# Reading a Toxin-Family Surface Through Its Binder

## How the starting design sits

The target is a nucleotidyl transferase AbiEii/AbiGii toxin family protein from Paenibacillus; the sequence shown may be one domain of it.

Target sequence: MHHLTNELQQVLKMTAKCLNSTNQKWLLGGSCSLILQEVKVHIPPRDIDLYADAKAVEMLHTAIKKWSVDEQELNKEGLYSSILSHYVLNDAQIELVGDFRISSNTFEYSVKVEDTLWTDAPEIELDGVQMCLTPLSHELIFNMLRERIDRYEAIAMRMREELEKHLPLLEKLVRHHWLEENQILLIAKLLEAPTLLRYMSKR

The binder is a 73-residue miniprotein.

Starting binder: MTPEQEKNRKKFLVRRAGRRIIRAYRRAGINVGKGVFRPLLMAALREIGLEDFLFQFDAVWDYVKDYDDYPDD

Backbone model:
């Protein structure tokens, strides 16, 4: 049983219909993605988080602009960089995140929907409306970099139930990004996946 | 922007102000209670010209008090 309310599911379907009409690739992320993939999330989601590449984000924005509450703009805040825009439909808040990056002096991670995540993104259907979800391998790294201990532990627990399914993308993500040694060690410990330790030797 | 869009925009801005307060304090390791949150929200709303929207305080508090599971964006 999903813990998405009927109201949020209606907003999701209405939003997805508009976004799908653009033929642009986008992913449903955040707590909605986690719950739909059966990660244990304590508080039901009330917001919708959408991810896309920079090349797609303008057309996606245009498709849902009727619900817009701001302008689509480059935003840099703390460790985060993205092209952001926000919407309200019914009582739900929607965030469209384009070209997302999180970085510091010691790590850099970027969300590349088409080139990296798309082929591993789970697809779901709500009453005939299709949408793709952010893969858990991505969500694990993202929540680790945000230091959300309870969140990334719950994600790891779910991933261990089907570890072989998640490892190929996870290894690709670890290989293709600049992560700290202790971050890679933590992922390997959380998943009981020692093969990941080979990527620590990069420096 | 339609009147409905403008109303939704102000609701969004008020909620964002509240979330930013909670996120800033959590990053410092501090859980903010309802009593401390109220004057912080008033100050944030005054800075953006929305202090008249403090009548929404209880709704904003209900929105942000459970925010610690997924605080971002």
């Amino acid at each position: 049983m999903h813990h998405l309310t009927n109201e949020l599911q209606q907003v999701l379907k209405m939003t997805a219909k508009c976004l799908n009409s653009t033929n642009q690739k986008w992913l449903l992320g955040g707590s909605c993605s986690l719950i739909l993939q059966e990660v244990k999330v304590h508080i039901p989601p009330r917001d919708i988080d959408l991810y896309a590449d920079a090349k797609a984000v303008e057309m996606l924005h245009t498709a849902i602009k009727k619900w817009s509450v701001d302008e689509q703009e480059l935003n840099k805040e703390g460790l985060y960089s993205s092209i952001l825009s926000h919407y309200v439909l019914n009582d739900a808040q929607i965030e469209l995140v384009g070209d997302f990056r999180i970085s510091s002096n010691t790590f850099e991670y970027s969300v590349k929907v088409e080139d990296t995540l798309w082929t591993d993104a789970p697809e779901i259907e709500l009453d005939g409306v299709q949408m793709c979800l952010t893969p858990l391998s991505h969500e694990l790294i993202f929540n680790m970099l945000r230091e959300r201990i309870d969140r990334y532990e719950a994600i790891a627990m779910r991933m261990r139930e089907e570890l072989e399914k998640h490892l190929p993308l996870l290894e690709k993500l670890v290989r293709h990004h600049w992560l700290e040694e202790n971050q890679i060690l933590l992922i390997a410990k959380l998943l009981e996946a020692p093969t990941l330790l080979r990527y620590m030797s990069k420096r | 922007m339609t009147p409905e869009q403008e109303k939704n925009r102000k609701k969004f801005l008020v909620r964002r102000a509240g979330r930013r307060i909670i996120r800033a304090y959590r990053r410092a390791g501090i859980n903010v209670g309802k009593g401390v949150f109220r004057p912080l929200l008033m100050a944030a709303l005054r800075e953006i010209g929305l202090e008249d929207f403090l009548f929404q305080f209880d709704a904003v508090w209900d929105y942000v008090k459970d925010y610690d599971d997924y605080p971002d964006d």

No measured affinities support the verdicts below: structures and outcomes alike are computed predictions.

In the starting model, helix 1 of the binder lies along target residues V69, V88 and D91. Binder F12 packs against V69, H86 and Q93, with R9 also on V69 and N8 on V88. K11 forms a salt bridge with D91, while the side chains of Q5 and R15 hydrogen-bond to the backbones of K66 and D91.

On helix 3, the backbones of D62 and Y63 hydrogen-bond to target R46. The Y63 side chain also packs on R46 and hydrogen-bonds to D47. In the C-terminal tail, D66 rests on I43, Y70 on G30 and P71 on R148. The backbones of D68 and D69 hydrogen-bond to R148, and D72 only grazes Y80 and R146.

## Helix 1, helix 3 and the tail

Q: Does F12E + D62Q + D72Y weaken or strengthen binding to the target?

A: It weakens it, by a large predicted margin, so the starting design remains the best design so far. The model offers no dependable placement for this mutant, so its new contacts cannot be read. One plausible problem is E12, which puts a charge where an aromatic ring had packed on V69 and H86. With three substitutions made at once, though, none can be singled out.

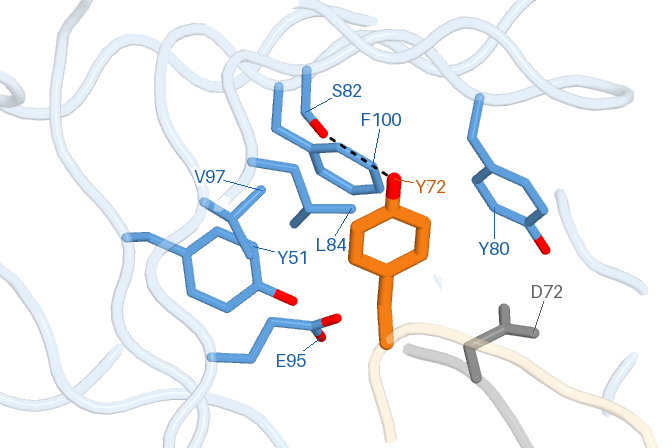
Close-up of D72Y, with the old side chain in gray, the new one in orange and target residues including Y80, S82, L84 and F100 in blue. The close-ups each come from a single predicted structure, whose polar contacts are dashed; a bond that most other predictions lack is treated as absent in the text.

Q: Compare the P71Y + D72Y variant with the best design so far: which binds the target more tightly?

A: The variant, according to the prediction, and it becomes the best design so far. P71 sat on R148; Y71 packs on L84, H86 and E95. D72 made only slight contact; Y72 packs on Y80, S82, V97, F100 and F142. The Y72 side chain also hydrogen-bonds to S82, and its backbone to E95 and R146. The whole pose shifts, bringing a salt bridge from binder R19 to D47 and new hydrogen bonds from D73 to S31 and R151, while D68 loses its bond to R148. The likely gain is aromatic surface against a largely hydrophobic patch, but the pair does not show how much each tyrosine adds.

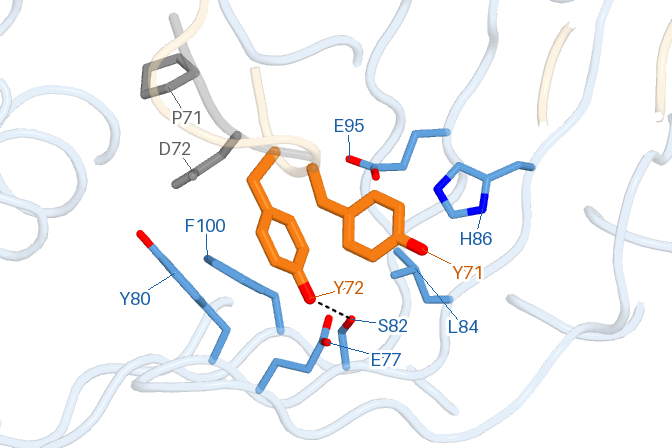
Close-up of P71Y and D72Y beside target residues L84, H86, E95, Y80 and F100.

Q: Would D73E be a step backward for this binder?

A: No, it is more like standing still: predicted binding is about the same, and the best design so far is kept. D73, near the end of the tail, forms a salt bridge with R151 and a side-chain hydrogen bond to S31, though it also lies near the like-charged D49. E73 keeps the salt bridge with R151, adds one with R148, and meets S31 through its backbone instead. Both residues are acidic, which probably explains why the arginines accept either.

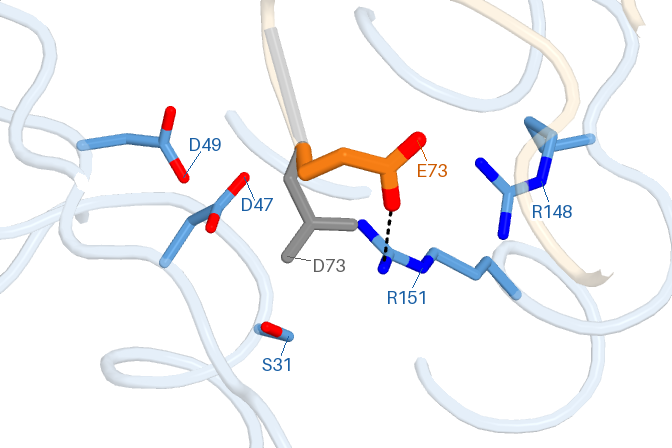
Close-up of D73E beside target residues S31, D49, R148 and R151.

## Around R46, D47 and I43

Q: Is the R19L + Y63E variant a weaker or stronger partner for the target?

A: Weaker, it appears from the prediction, so the best design so far stands. R19 on helix 1 had a salt bridge with D47, and L19 finds no lasting contact. Y63 on helix 3 had packed on R46 and hydrogen-bonded to D47 and Q93; E63 keeps only the backbone bond to R46. Binder R15 picks up a salt bridge with D47 and R20 one with E77, evidently without making up the difference. Neither leucine nor glutamate can offer acidic D47 a positive charge, a likely handicap, but the two substitutions are not separated here.

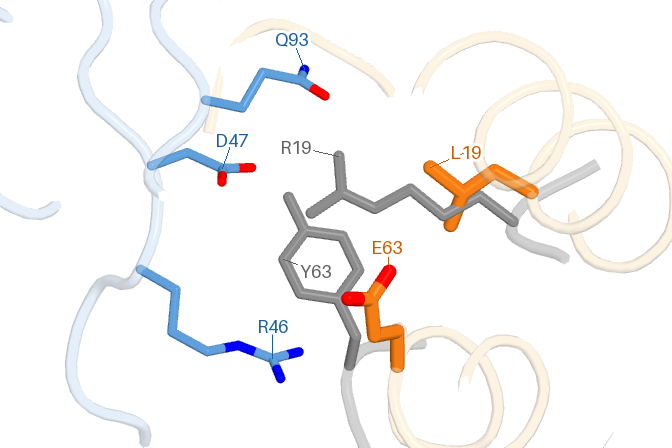
Close-up of R19L and Y63E beside target residues R46, D47 and Q93.

Q: Does D66E weaken or strengthen binding to the target?

A: It weakens it, the model predicts, and the best design so far is unchanged. D66, in the loop after helix 3, packs on I43. E66 makes only slight contact with I43 and R46. The charge is the same in both, so the longer side chain probably suits this spot less well.

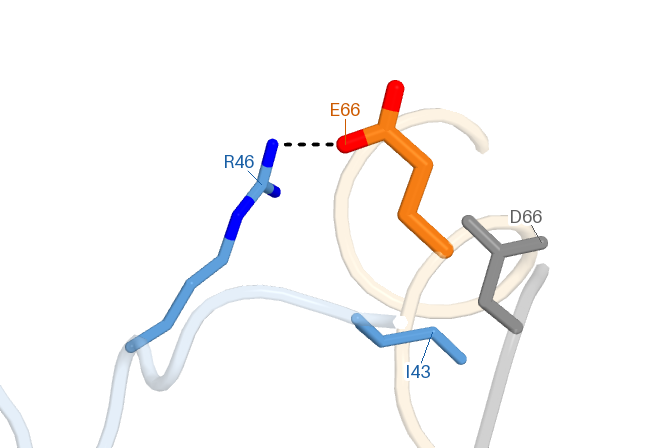
Close-up of D66E beside target residues I43 and R46.

Q: Compare the N8Q variant with the best design so far: which binds the target more tightly?

A: The reference does, by prediction, and it stays in place. N8 on helix 1 packs on V88, and so does Q8. Both are uncharged amides, differing mainly in length, and the listed contacts do not explain the drop.

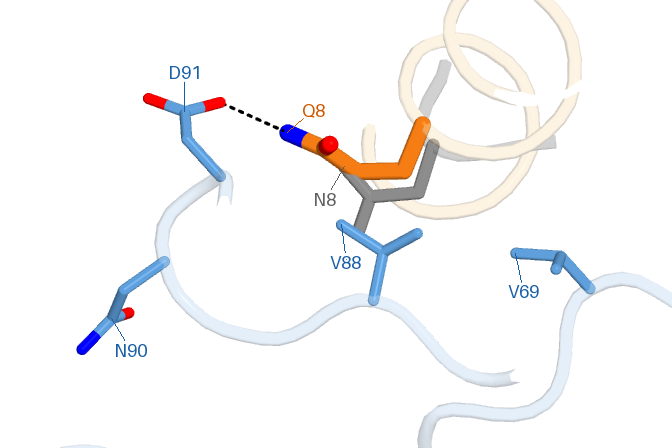
Close-up of N8Q beside target residues V69, V88, N90 and D91.

Q: Would Y63L be a step backward for this binder?

A: Yes, predicted binding worsens, and the best design so far is retained. L63 still packs on R46, but the backbone bond to R46 and the side-chain hydrogen bonds to D47 and Q93 disappear. In the tail, D73 gains salt bridges with R146 and R148, while Y72 loses its backbone bond to R146. The simplest inference is that a nonpolar leucine can replace the tyrosine's packing but not its hydrogen bonds.

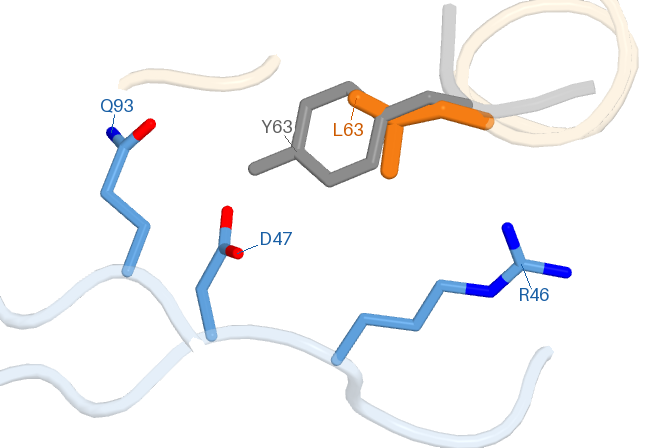
Close-up of Y63L beside target residues R46, D47 and Q93.

## Helix 1 beside V69 and D91

Q: Is the F12M variant a weaker or stronger partner for the target?

A: Weaker, it appears from the prediction, so F12 stays in the best design so far. Yet M12 packs on V69 and H86 as F12 does, and reaches Q93 too. Binder M1 also settles on V69, and Y67 on I43. These contacts give no reason for the loss.

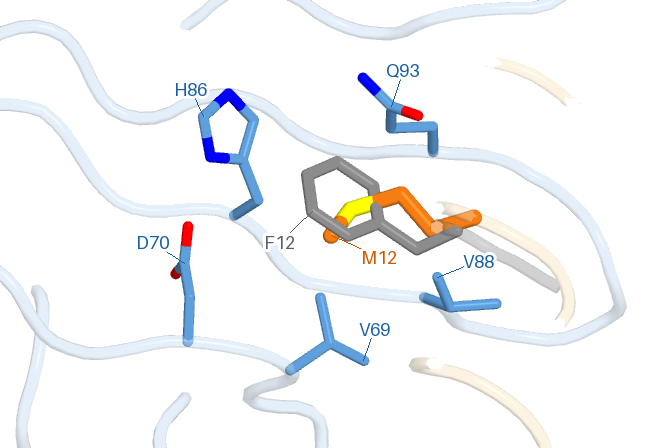
Close-up of F12M beside target residues V69, H86, V88 and Q93.

Q: Does K11L weaken or strengthen binding to the target?

A: It strengthens it, the model predicts, and this mutant becomes the best design so far. K11 had a salt bridge with D91; L11 packs on D91 instead. Binder K7 now forms a salt bridge with D91, R15 hydrogen-bonds to Q93, and Y70 packs on E77. Giving up a charge beside an acid looks costly, but here K7 may be covering for it.

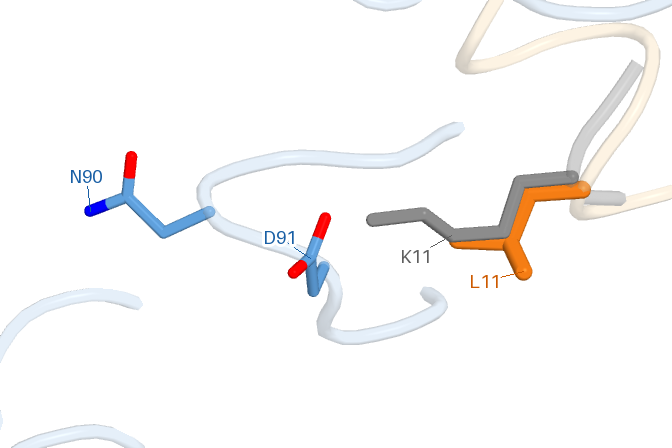
Close-up of K11L beside target residues N90 and D91.

## The tail and helix 1 in turn

Q: Compare the D69N variant with the best design so far: which binds the target more tightly?

A: The reference does, by prediction, so D69 is kept. This tail residue makes only slight contact with Y80 and R146, and N69 makes only slight contact with R148. The substitution removes a negative charge, but contacts this faint do not account for the result.

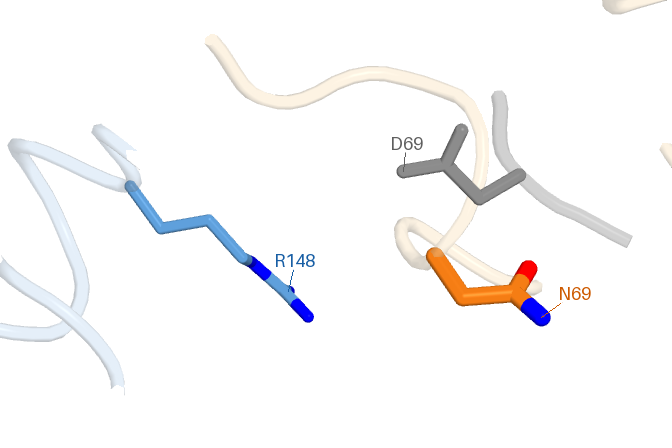
Close-up of D69N beside target residue R148, with the old binder laid onto the new pose.

Q: Would F12M be a step backward for this binder, now that L11 is in place?

A: Yes, predicted binding worsens by a large margin, and the best design so far keeps F12. M12 again packs on V69, H86 and Q93. Q5 gains a side-chain bond to the backbone of K66, while K7 and L11 lose their contacts with D91, and Y70 its hydrogen bond to E77. Whether those losses drive so large a drop is unclear, and M12's own contacts do not explain it.

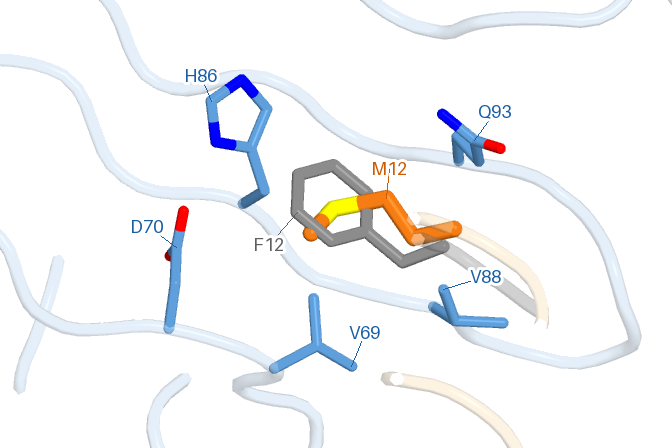
Close-up of F12M beside target residues V69, H86, V88 and Q93.

Q: Is the R9M variant a weaker or stronger partner for the target?

A: Apparently neither; the prediction is about level, and the best design so far is unchanged. In this pose R9 on helix 1 only just meets V69, and M9 does the same. With so little contact at stake, the swap from a charged to an uncharged side chain probably matters little.

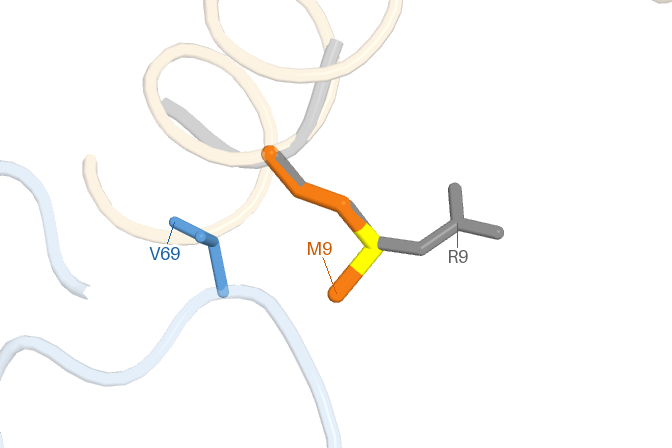
Close-up of R9M beside target residue V69.

Q: Does F12M + D69N + Y70I weaken or strengthen binding to the target?

A: It strengthens it, the model predicts, and this mutant becomes the best design so far. M12 packs on V69, H86 and Q93, joined by M1 on V69. N69 now hydrogen-bonds to R146 and R148, which it did not do when introduced alone. The Q5 side chain bonds to the backbones of K66 and S68. On the debit side, I70 loses Y70's contacts with E77, and K7 loses its salt bridge with D91. F12M and D69N were each predicted to be harmful alone, so the benefit seems to depend on the combination; Y70I has no test of its own.

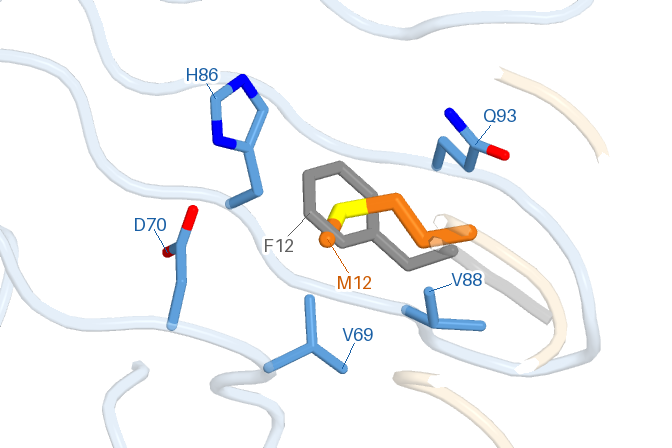
Close-up of F12M beside target residues V69, H86, V88 and Q93.

Q: Compare the Q56N variant with the best design so far: which binds the target more tightly?

A: The Q56N variant, by prediction, and it becomes the best design so far. Position 56 is in a loop, and neither Q56 nor N56 has a lasting contact with the target. The interface therefore offers no explanation.

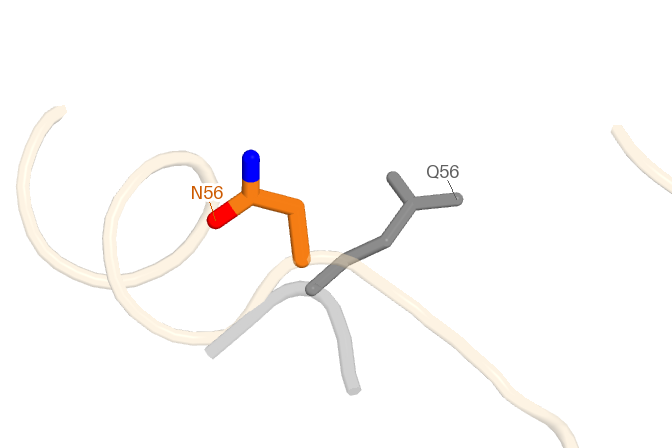
Close-up of Q56N, with no target residue close enough to be drawn.

## Positions 69, 71 and 72

Q: Would N69D + Y71A + Y72D be a step backward for this binder?

A: Yes, predicted binding worsens by a large margin, and the best design so far stands. D69 loses the hydrogen bonds to R146 and R148 and lies near the like-charged D47. A71 only brushes E95 and R146, and D72 only Y80, where two tyrosines had packed broadly. The pose shifts, and D73 loses its hydrogen bonds to S31, although D68 gains a salt bridge with R151. Lost aromatic surface is a likely cause, but this mutant cannot divide the blame.

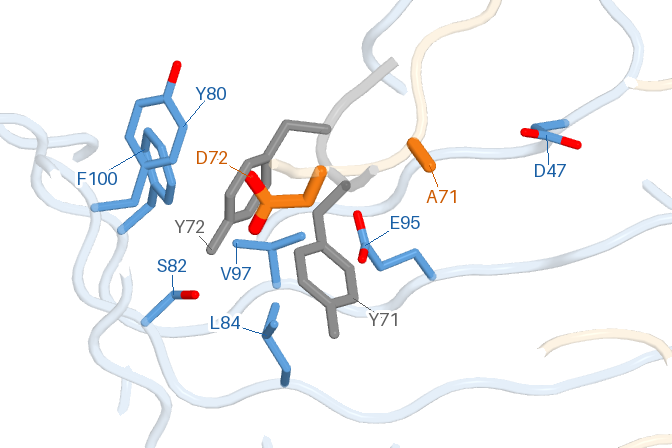
Close-up of Y71A and Y72D beside target residues Y80, S82, L84, E95 and F100.

Q: Is the Y72D variant a weaker or stronger partner for the target?

A: Weaker, it appears, and by a large predicted margin, so Y72 stays. Y72 packs on Y80, S82, L84, V97, F100 and F142, hydrogen-bonds to S82, and uses its backbone to reach E95 and R146. D72 keeps none of this and only brushes D49. Y63 also loses its side-chain bonds to the backbones of R46 and Q93, and Q5 its bond to that of S68. A small, charged side chain is probably a poor substitute for an aromatic one on this patch.

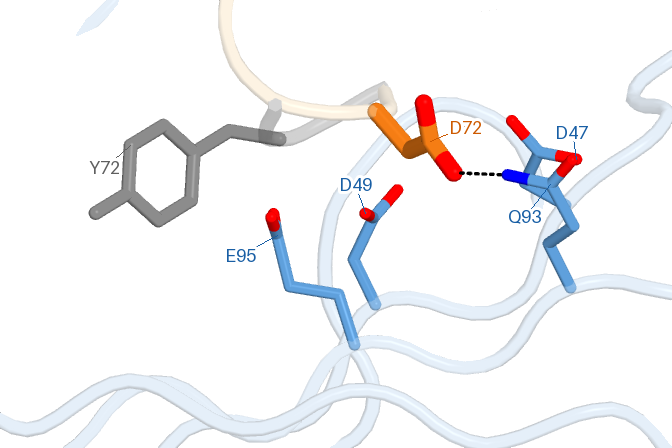
Close-up of Y72D beside target residues D47, D49, Q93 and E95, with the old binder laid onto the new pose.

## The final design

The overall best is the design that took on Q56N. It carries F12M, K11L, Q56N, D69N, Y70I, P71Y and D72Y, and is predicted to bind far more strongly than the start.

Final binder: MTPEQEKNRKLMLVRRAGRRIIRAYRRAGINVGKGVFRPLLMAALREIGLEDFLFNFDAVWDYVKDYDNIYYD

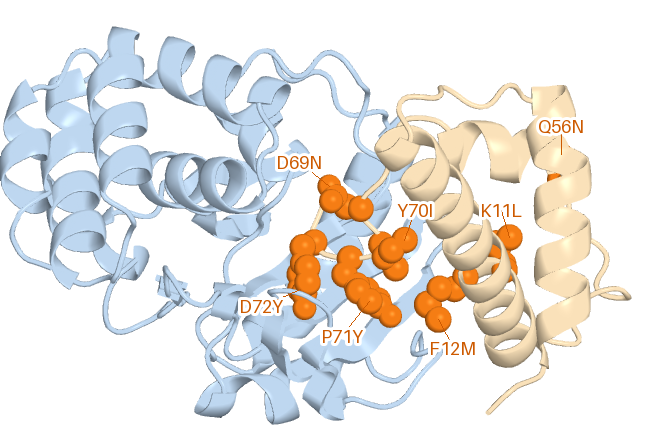
The whole final complex, with the target in pale blue, the binder in pale orange and the side chains that differ from the start as orange spheres.

## What this target wants from a binder

The predictions favor a large aromatic at binder position 72, set against Y80, L84, V97, F100 and F142. Aspartate there is costly even as a lone change. Tyrosine at 71 packs well on L84 and H86, but its separate value is untested.

At 63, they favor tyrosine, which both packs on R46 and hydrogen-bonds; leucine alone does worse. R19 offers D47 a positive charge, though its loss was tried only alongside Y63E. Near the target's arginines, position 73 wants an acid, and aspartate and glutamate look equivalent. At 66, the shorter aspartate is preferred to glutamate beside I43.

On helix 1, leucine is favored over lysine at 11, and asparagine over glutamine at 8, the latter without a clear reason. Position 9 tolerates arginine or methionine. Position 12 packs on V69 and H86, but its best side chain depends on context: methionine hurts alone and appears in the best design only together with N69 and I70. Asparagine at 69 likewise helps only in that company. Asparagine at 56 is favored without touching the target.

What to avoid, on these predictions, is a small acidic side chain on the hydrophobic patch, the loss of Y63's hydrogen bonds, and the assumption that a substitution will behave the same in every background.